A protein surface that mixes charged and hydrophobic side chains poses a chemical dilemma: a binder must cover the nonpolar groups without stripping water from charges it cannot pair. The site considered here, on an archaeal ribbon-helix-helix CopG domain-containing protein, was such a surface. It was mostly helical, with tryptophans and aliphatic residues set among glutamates and lysines.

Target sequence: MTTKTQIATRVDKDLLAQIKEIEREMKADRAEVIRRLLDEGIKKRQLDKAVTMLRDGKVTVSKAAEIAGVSIWEMMEVMREKQIPVPYDEEDLRKSLKWIK

Starting nanobody sequence: QVQLVESGGGLVQAGGSLRLACIASGRTFSRLLLAWFRQAPGKEREFVAAIGSVLNSAYYGESVKGRFTISRDNAKNTVYLQMNRLKPEDTAVYFCAAIEGYSDGLDGPGDYAFWGQGTQVTVSS

A model of the two together, with the target as the first chain:
């Protein structure tokens, strides 16, 4: 059984205007725009969490990929872009070896 | 839960170009790792290209590197494959593939959960 739960909030005039512009650009209704923005925001938050934990040495690359909800290849690309050193964990390196260049 | 529909296949002369498109249903398109695979008659499915969900980084199979370009447009829920300098060896059914979430692979057919029905590309000499 699939259920959707309604949420509601109030937004100021500037935010509503920005949402309306996105509706026009995407040619999508408001509910779809809001759902996409929420999904993107949550993904960004989980990626930032994974990156922070990697920098702090608290997780492996594979665990970071799980937290961020991405492939190990994508996490390695993020690490390259953010200049995070490849960890020395033998198992994590083995899973990542194909993508190290 | 993700449906993929390819388009843009057809007949083209060697040296020509085609642009394939794949439209995905659902609101999670921006989270998808997206790929193209191809299958020639009598051969196994071959990895062509993949594009990430975070940086839009691309990874290409060796036989197409430099000739093909993968791209995505999250606003249109569409992934593209621009195919230039086509060769008869590029003749195949091209499939769009996707996976959401964690994966430890990229270029294997088993690394992807959702598949389109395919579009035929035929390159004549």
């Amino acid at each position: 059984m699939t259920t959707k739960t309604q949420i509601a909030t109030r937004v100021d005039k500037d935010l509503l205007a920005q949402i309306k512009e996105i509706e026009r650009e995407m040619k999508a209704d408001r509910a779809e725009v809001i759902r996409r923005l929420l999904d993107e925001g949550i993904k960004k938050r989980q990626l930032d969490k994974a990156v922070t934990m990697l920098r702090d040495g608290k997780v492996t690359v594979s665990k970071a990929a799980e937290i961020a909800g991405v492939s190990i290849w994508e996490m390695m690309e993020v690490m390259r872009e953010k200049q995070i050193p490849v960890p020395y964990d033998e198992e994590d390196l083995r899973k990542s070896l194909k993508w190290i260049k | 839960q993700v449906q993929l529909v390819e388009s843009g296949g057809g007949l083209v002369q060697a040296g020509g170009s085609l642009r394939l498109a794949c439209i995905a249903s659902g609101r999670t398109f921006s989270r998808l790792l997206l790929a193209w695979f191809r299958q020639a008659p009598g051969k196994e499915r071959e990895f062509v290209a993949a594009i990430g969900s975070v940086l839009n980084s691309a990874y290409y199979g060796e036989s197409v590197k430099g000739r093909f370009t993968i791209s995505r447009d999250n606003a249109k829920n569409t992934v593209y494959l621009q195919m230039n300098r086509l060769k008869p060896e590029d003749t195949a059914v091209y499939f769009c593939a996707a996976i959401e979430g964690y994966s430890d692979g990229l270029d294997g057919p088993g690394d992807y959960a959702f598949w389109g029905q395919g579009t035929q590309v035929t390159v004549s000499s």

Residues were numbered sequentially along each chain, without an antibody numbering scheme. All structures and binding effects described here were predicted by computation, and none was measured experimentally. Each mutant carried a pair of nanobody mutations and was compared with its parent, the best design at that point.

## Positions 103 and 107

The S103I/D107W mutant was predicted to bind far more weakly than the starting design. In CDR3, S103 had rested against target S71 and hydrogen-bonded backbone to backbone with I72, while D107 had formed a salt bridge with target K98. No reliable complex emerged. Tryptophan could not preserve the ion pair, and a branched isoleucine may have crowded the close backbone approach.

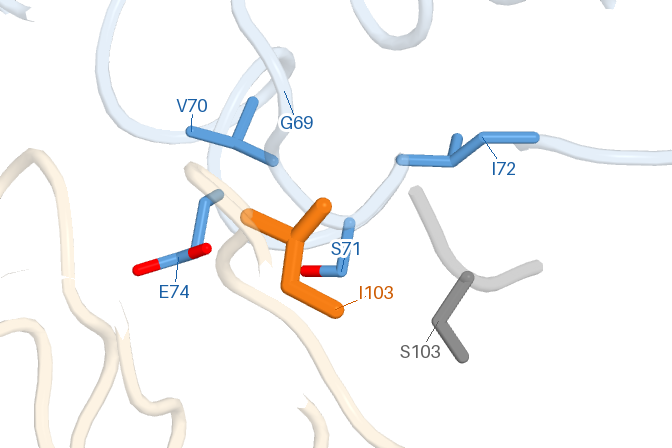
S103I overlaid on the parent's pose near target S71 and I72, with the old side chain gray, the new one orange and target residues blue. Here and below, any dashes link polar atoms that lie close in one sampled model; the text goes by what most predictions agree on, which may be fewer bonds.

## Positions 53 and 57

S53Y with S57Y was computed to be strongly unfavorable. Within CDR2, S53 had hydrogen-bonded to target E74, and S57 had lain against target W73 and E77. The mutant could not be placed with confidence, plausibly because aromatic rings needed more room than these serines had occupied.

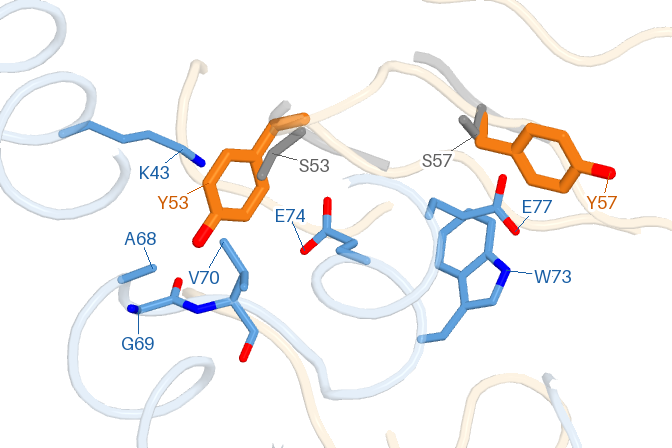
S53Y and S57Y overlaid on the parent's pose near target W73, E74 and E77.

## Positions 104 and 106

Combining D104N and L106E in CDR3 was expected to hurt binding severely. D104 had contacted target I72, and L106 had sat against the target tryptophans W73 and W99. The new pose was uncertain. Asparagine was the milder change, whereas glutamate would have brought a charge against aromatic rings, making it the likelier cause.

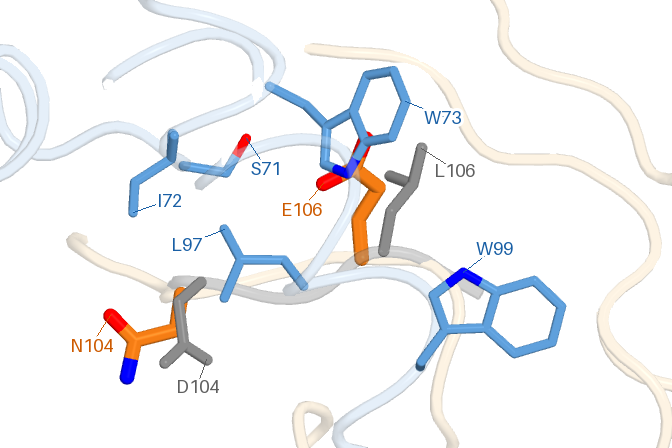
L106E and D104N with target I72, W73 and W99.

## Positions 102 and 106

The Y102F/L106I mutant was predicted to bind more tightly and became the parent. F102 retained the tyrosine's contacts with target A65, E66 and I72, suggesting that the hydroxyl was dispensable. I106 likewise stayed against target W73 and W99, while nanobody D104 drew back from I72. A subtly better hydrophobic fit was possible, but the contacts did not explain the gain or assign it to either mutation.

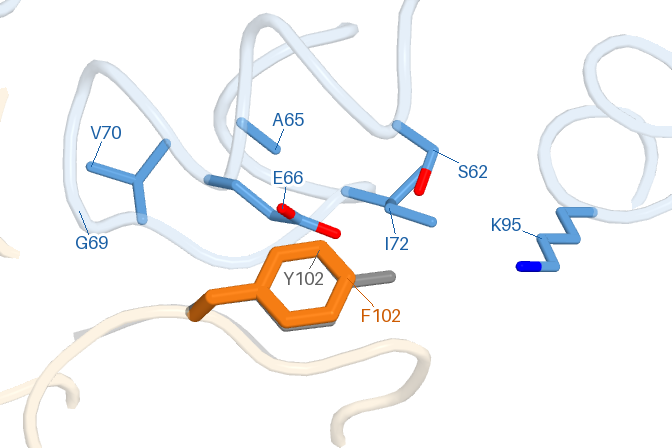
Y102F with target A65, E66 and I72.

## Positions 30 and 31

S30D and R31Y in CDR1 left predicted binding essentially unchanged, and the parent was retained. S30 had hydrogen-bonded to target D39 and K43, whereas D30 sat near the like charge of E40. Y31 gave up the arginine's salt bridge to target D39 but lay across D39, E40 and K43 and hydrogen-bonded to the E40 backbone. Backbone hydrogen bonds from nanobody S53 to target K43 and from framework N74 to target R36 disappeared. Broader packing may have offset these costs.

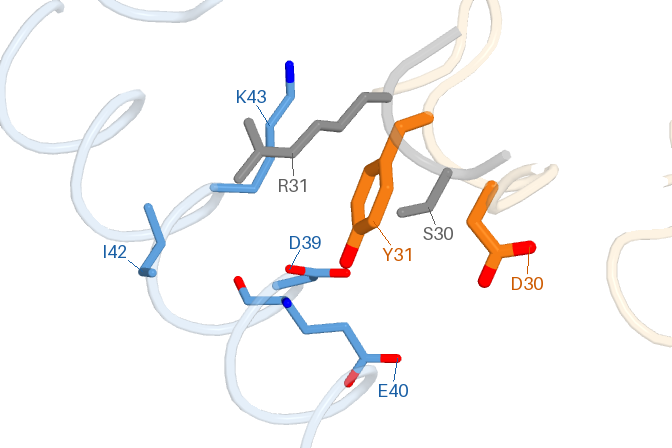
R31Y and S30D with target D39, E40 and K43.

## Positions 57 and 106

Much weaker binding was predicted for S57T/I106E. In the parent, S57 had contacted target W73 and hydrogen-bonded to E77, and I106 had covered W73 and W99. The mutant had no dependable pose. Threonine kept a hydroxyl, so the glutamate, again aimed at the tryptophans, was the more probable liability, although the added methyl at 57 could also have interfered.

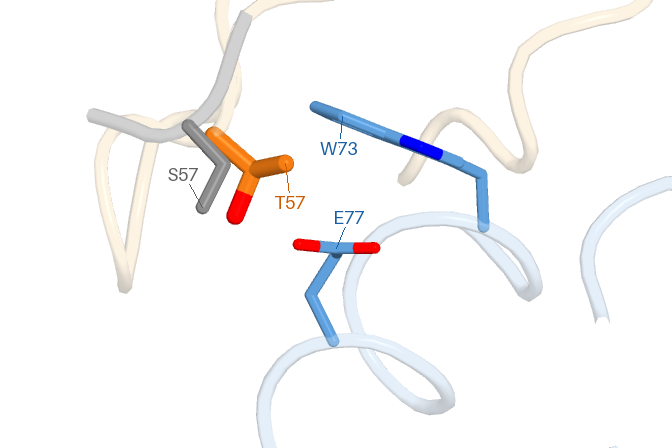
S57T overlaid on the parent's pose beside target W73 and E77.

## Positions 33 and 58

The pair L33E/A58T was computed to be highly unfavorable. L33 of CDR1 had leaned on target W73, which A58 of CDR2 had only grazed. No convincing complex was obtained. As at nanobody position 106, exchanging a hydrocarbon for a carboxylate beside this indole would probably have carried a desolvation penalty.

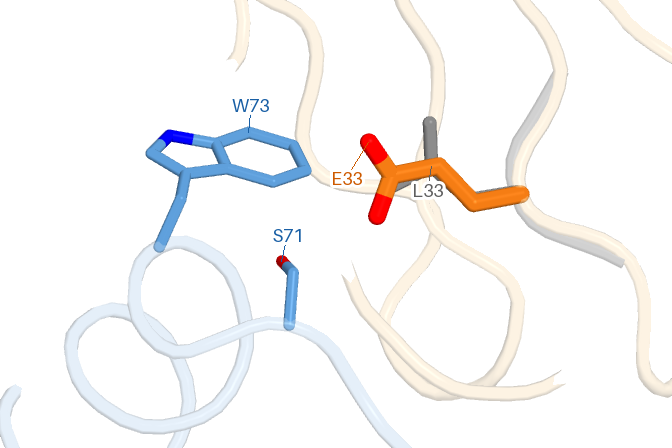
L33E overlaid on the parent's pose beside target S71 and W73.

## Positions 57 and 106 revisited

S57R together with I106Y was expected to hurt greatly. Both original side chains had bordered target W73, with S57 also bonding to E77 and I106 reaching W99. Arginine might in principle have paired with the glutamate, and tyrosine stacked with the indoles, but the model found no credible pose. The larger side chains may not have fitted around the same tryptophan.

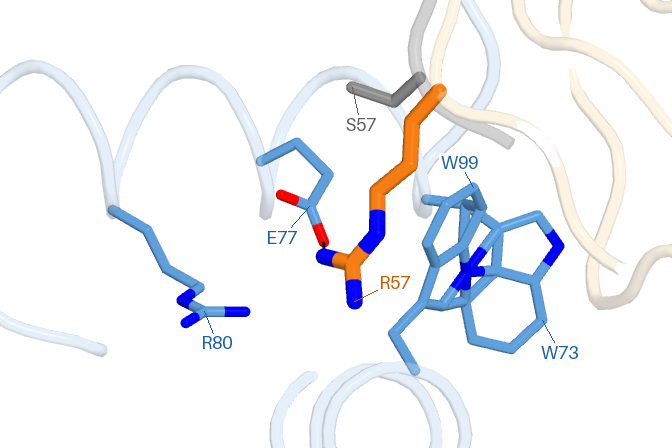
S57R with target W73, E77 and R80.

## Positions 101 and 102

The CDR3 mutant G101N/F102R was predicted to bind much more weakly. G101 had skimmed target G69, V70 and S71, whereas N101 brushed only G69. R102 made no persistent contact in place of the phenylalanine's packing against target A65, E66 and I72, and nanobody S103 lost its hold on S71. The nearby glutamate thus failed to anchor an arginine, suggesting that this patch was better served by a ring.

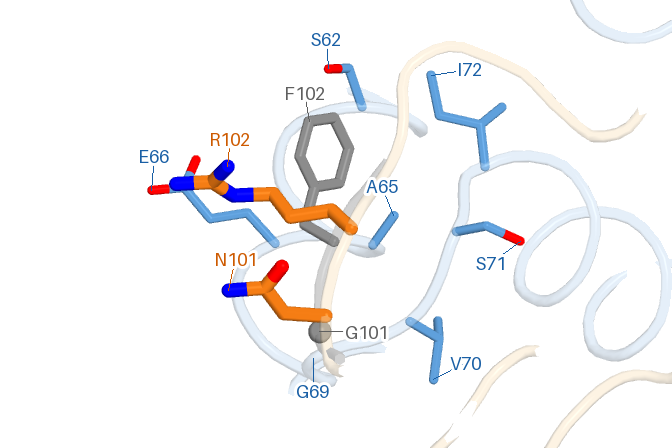
F102R and G101N with target A65, E66, G69 and I72.

## Positions 54 and 103

A large loss of affinity was computed for V54H/S103Q. Like the valine, H54 in CDR2 contacted target L47 and E74 and kept a backbone hydrogen bond to E74. Q103 preserved the serine's interactions with target S71 and I72. Nanobody L33 did lose contact with W73, but the contacts otherwise offered little explanation for so large an effect.

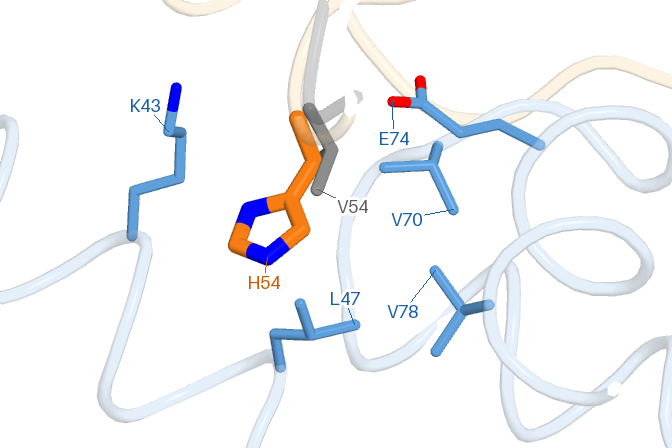
V54H with target L47, E74 and V78.

## Positions 53 and 55

Introducing S53D and L55N into CDR2 was expected to hurt badly. S53 had hydrogen-bonded to target K43 and E74, while L55 had bonded to E74 through its backbone and spread across E77, V78 and E81. The mutant's placement was unresolved. Aspartate would probably have been repelled by E74, and asparagine offered less nonpolar surface for V78 and the glutamate methylenes.

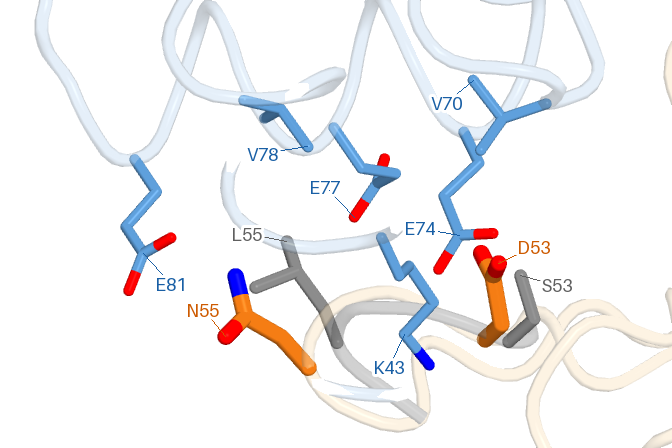
L55N and S53D overlaid on the parent's pose near target E74, E77, V78 and E81.

## Positions 52 and 102

For G52F/F102M, the computed effect was very unfavorable. G52 of CDR2 had lain at the edge of contact with target W73 and E74, and F102 had covered A65, E66 and I72. No trustworthy pose resulted. A phenyl ring may have overfilled the space beside the glycine, and flexible methionine may have been a poor substitute for the flat ring at 102.

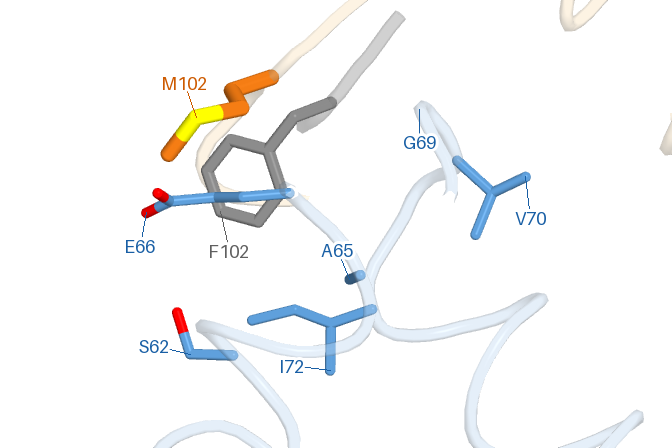
F102M overlaid on the parent's pose near target A65, E66 and I72.

## Positions 31 and 55

R31W/L55N was predicted to bind far more weakly. W31 contacted target K43 but abandoned the arginine's salt bridge with D39, and N55 scarcely reached the E77, V78 and E81 surface that leucine had covered. Backbone hydrogen bonds from nanobody S30 and S53 to target K43, and from V54 to target E74, were also lost. Because the R31Y mutant had tolerated losing the salt bridge, the thinner packing at 55 was a plausible contributor.

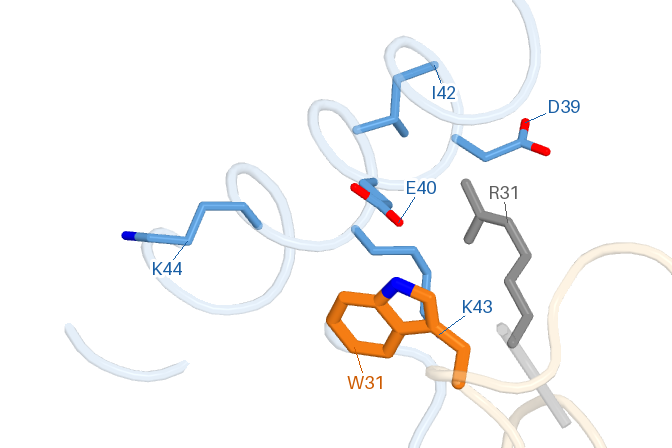
R31W with target D39, E40 and K43.

## Positions 31 and 104

R31L with D104H was computed to be favorable, and both mutations were carried forward into a new parent. L31 traded the salt bridge for packing across target D39, E40 and K43, presumably against their methylene groups. Nanobody T28 gained contacts with target R36 and E40 and a hydrogen bond to D39, although S30 and S53 lost their backbone bonds to K43. H104 remained peripheral, brushing target K95 as well as the I72 and W99 that aspartate had grazed. The resettling of CDR1 offered the more visible explanation, but neither mutation was tested alone.

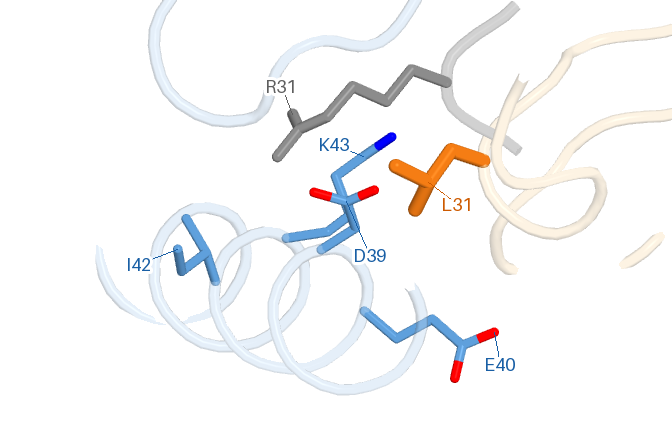
R31L with target D39, E40 and K43.

## Positions 30 and 31 revisited

The S30P/L31V mutant was predicted to bind more weakly. P30 contacted target R36 and E40 but lacked the serine's hydrogen bond to E40. The shorter V31 kept target E40 and K43, gaining a backbone bond to the latter, but no longer reached D39. Nanobody R27 formed a salt bridge with D39 and contacted R35, while T28 lost its grip on R36 and D39. The new ion pair apparently did not compensate for the lost packing and hydrogen bonds.

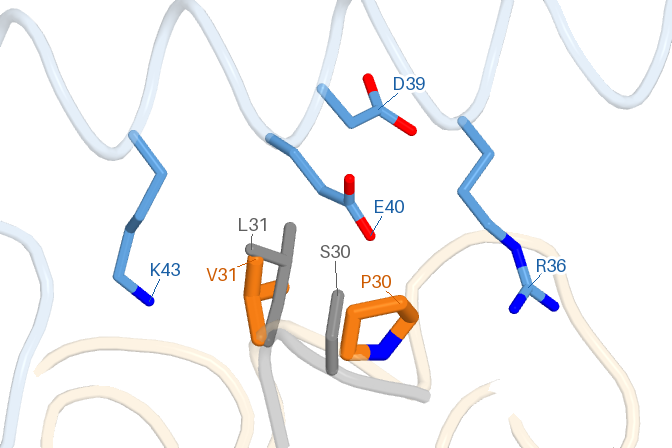
L31V and S30P with target R36, D39, E40 and K43.

## Positions 28 and 104

T28D combined with H104W was expected to hurt considerably. T28 had nestled against target R36, D39 and E40 and hydrogen-bonded to D39, while H104 had made only glancing contact with I72, K95 and W99. The mutant gave no well-defined complex. Aspartate would have faced acidic neighbors, and tryptophan may have been too bulky at 104.

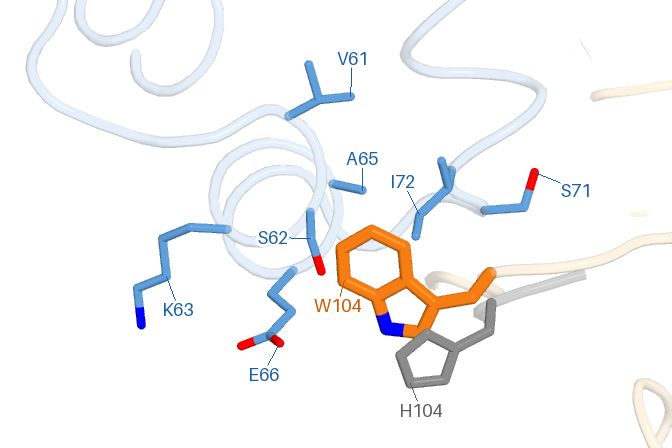
H104W overlaid on the parent's pose near target S62, A65 and I72.

## Positions 52 and 54

With G52N and V54L, the nanobody was predicted to bind much more weakly. G52 had just reached target W73 and E74, and V54 had contacted L47 and E74, with a backbone hydrogen bond to the latter. The binding mode became uncertain. Every mutant that enlarged either residue had fared poorly, consistent with limited room around this part of CDR2.

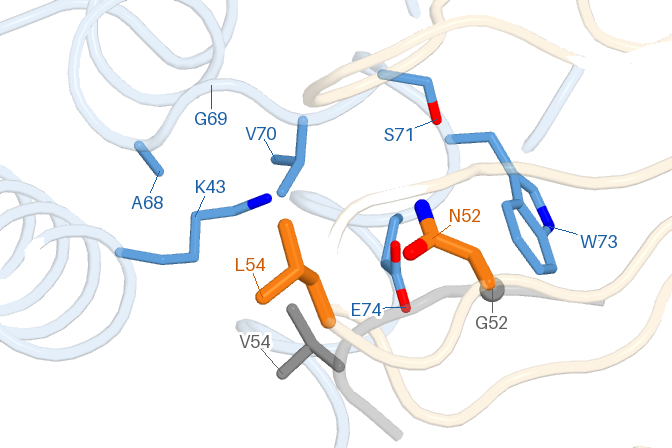
V54L and G52N overlaid on the parent's pose near target K43, W73 and E74.

## What the predictions favored

The best design carried R31L, Y102F, D104H and L106I. It had a confidently modelled interface and was predicted to bind far more tightly than the starting nanobody.

Final nanobody sequence: QVQLVESGGGLVQAGGSLRLACIASGRTFSLLLLAWFRQAPGKEREFVAAIGSVLNSAYYGESVKGRFTISRDNAKNTVYLQMNRLKPEDTAVYFCAAIEGFSHGIDGPGDYAFWGQGTQVTVSS

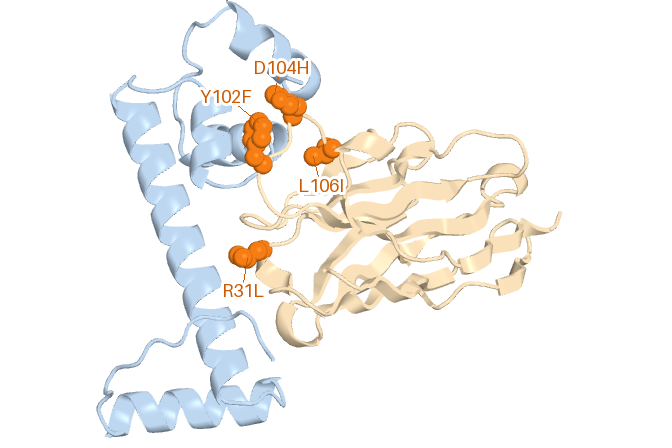
The final complex, with the target pale blue, the nanobody pale orange and side chains that differ from the start as orange spheres.

Because mutations came in pairs, preferences at single positions remained inferences. The predictions favored hydrophobic coverage of target W73 and W99 by nanobody L33, Y59 and I106, and a phenyl ring at 102 against target A65, E66 and I72. In CDR2, they favored small residues at 52, 53 and 57, valine at 54 against target L47, and leucine at 55 across E77, V78 and E81. In CDR1, the preferred arrangement set leucine at 31 along target D39, E40 and K43, with hydroxyl-bearing residues at 28 and 30 hydrogen-bonding to the acids. The favored design also kept the CDR2 hydrogen bonds to target E74, the backbone pairing of S103 with target I72, and the D107 salt bridge to target K98.

The predictions argued against carboxylates beside the target's tryptophans or acidic residues, added bulk at the small CDR2 positions and at 103, and polar replacements for the hydrophobic anchors. On this charged surface, they generally favored close-fitting nonpolar side chains supported by hydrogen bonds over the introduction of new charges.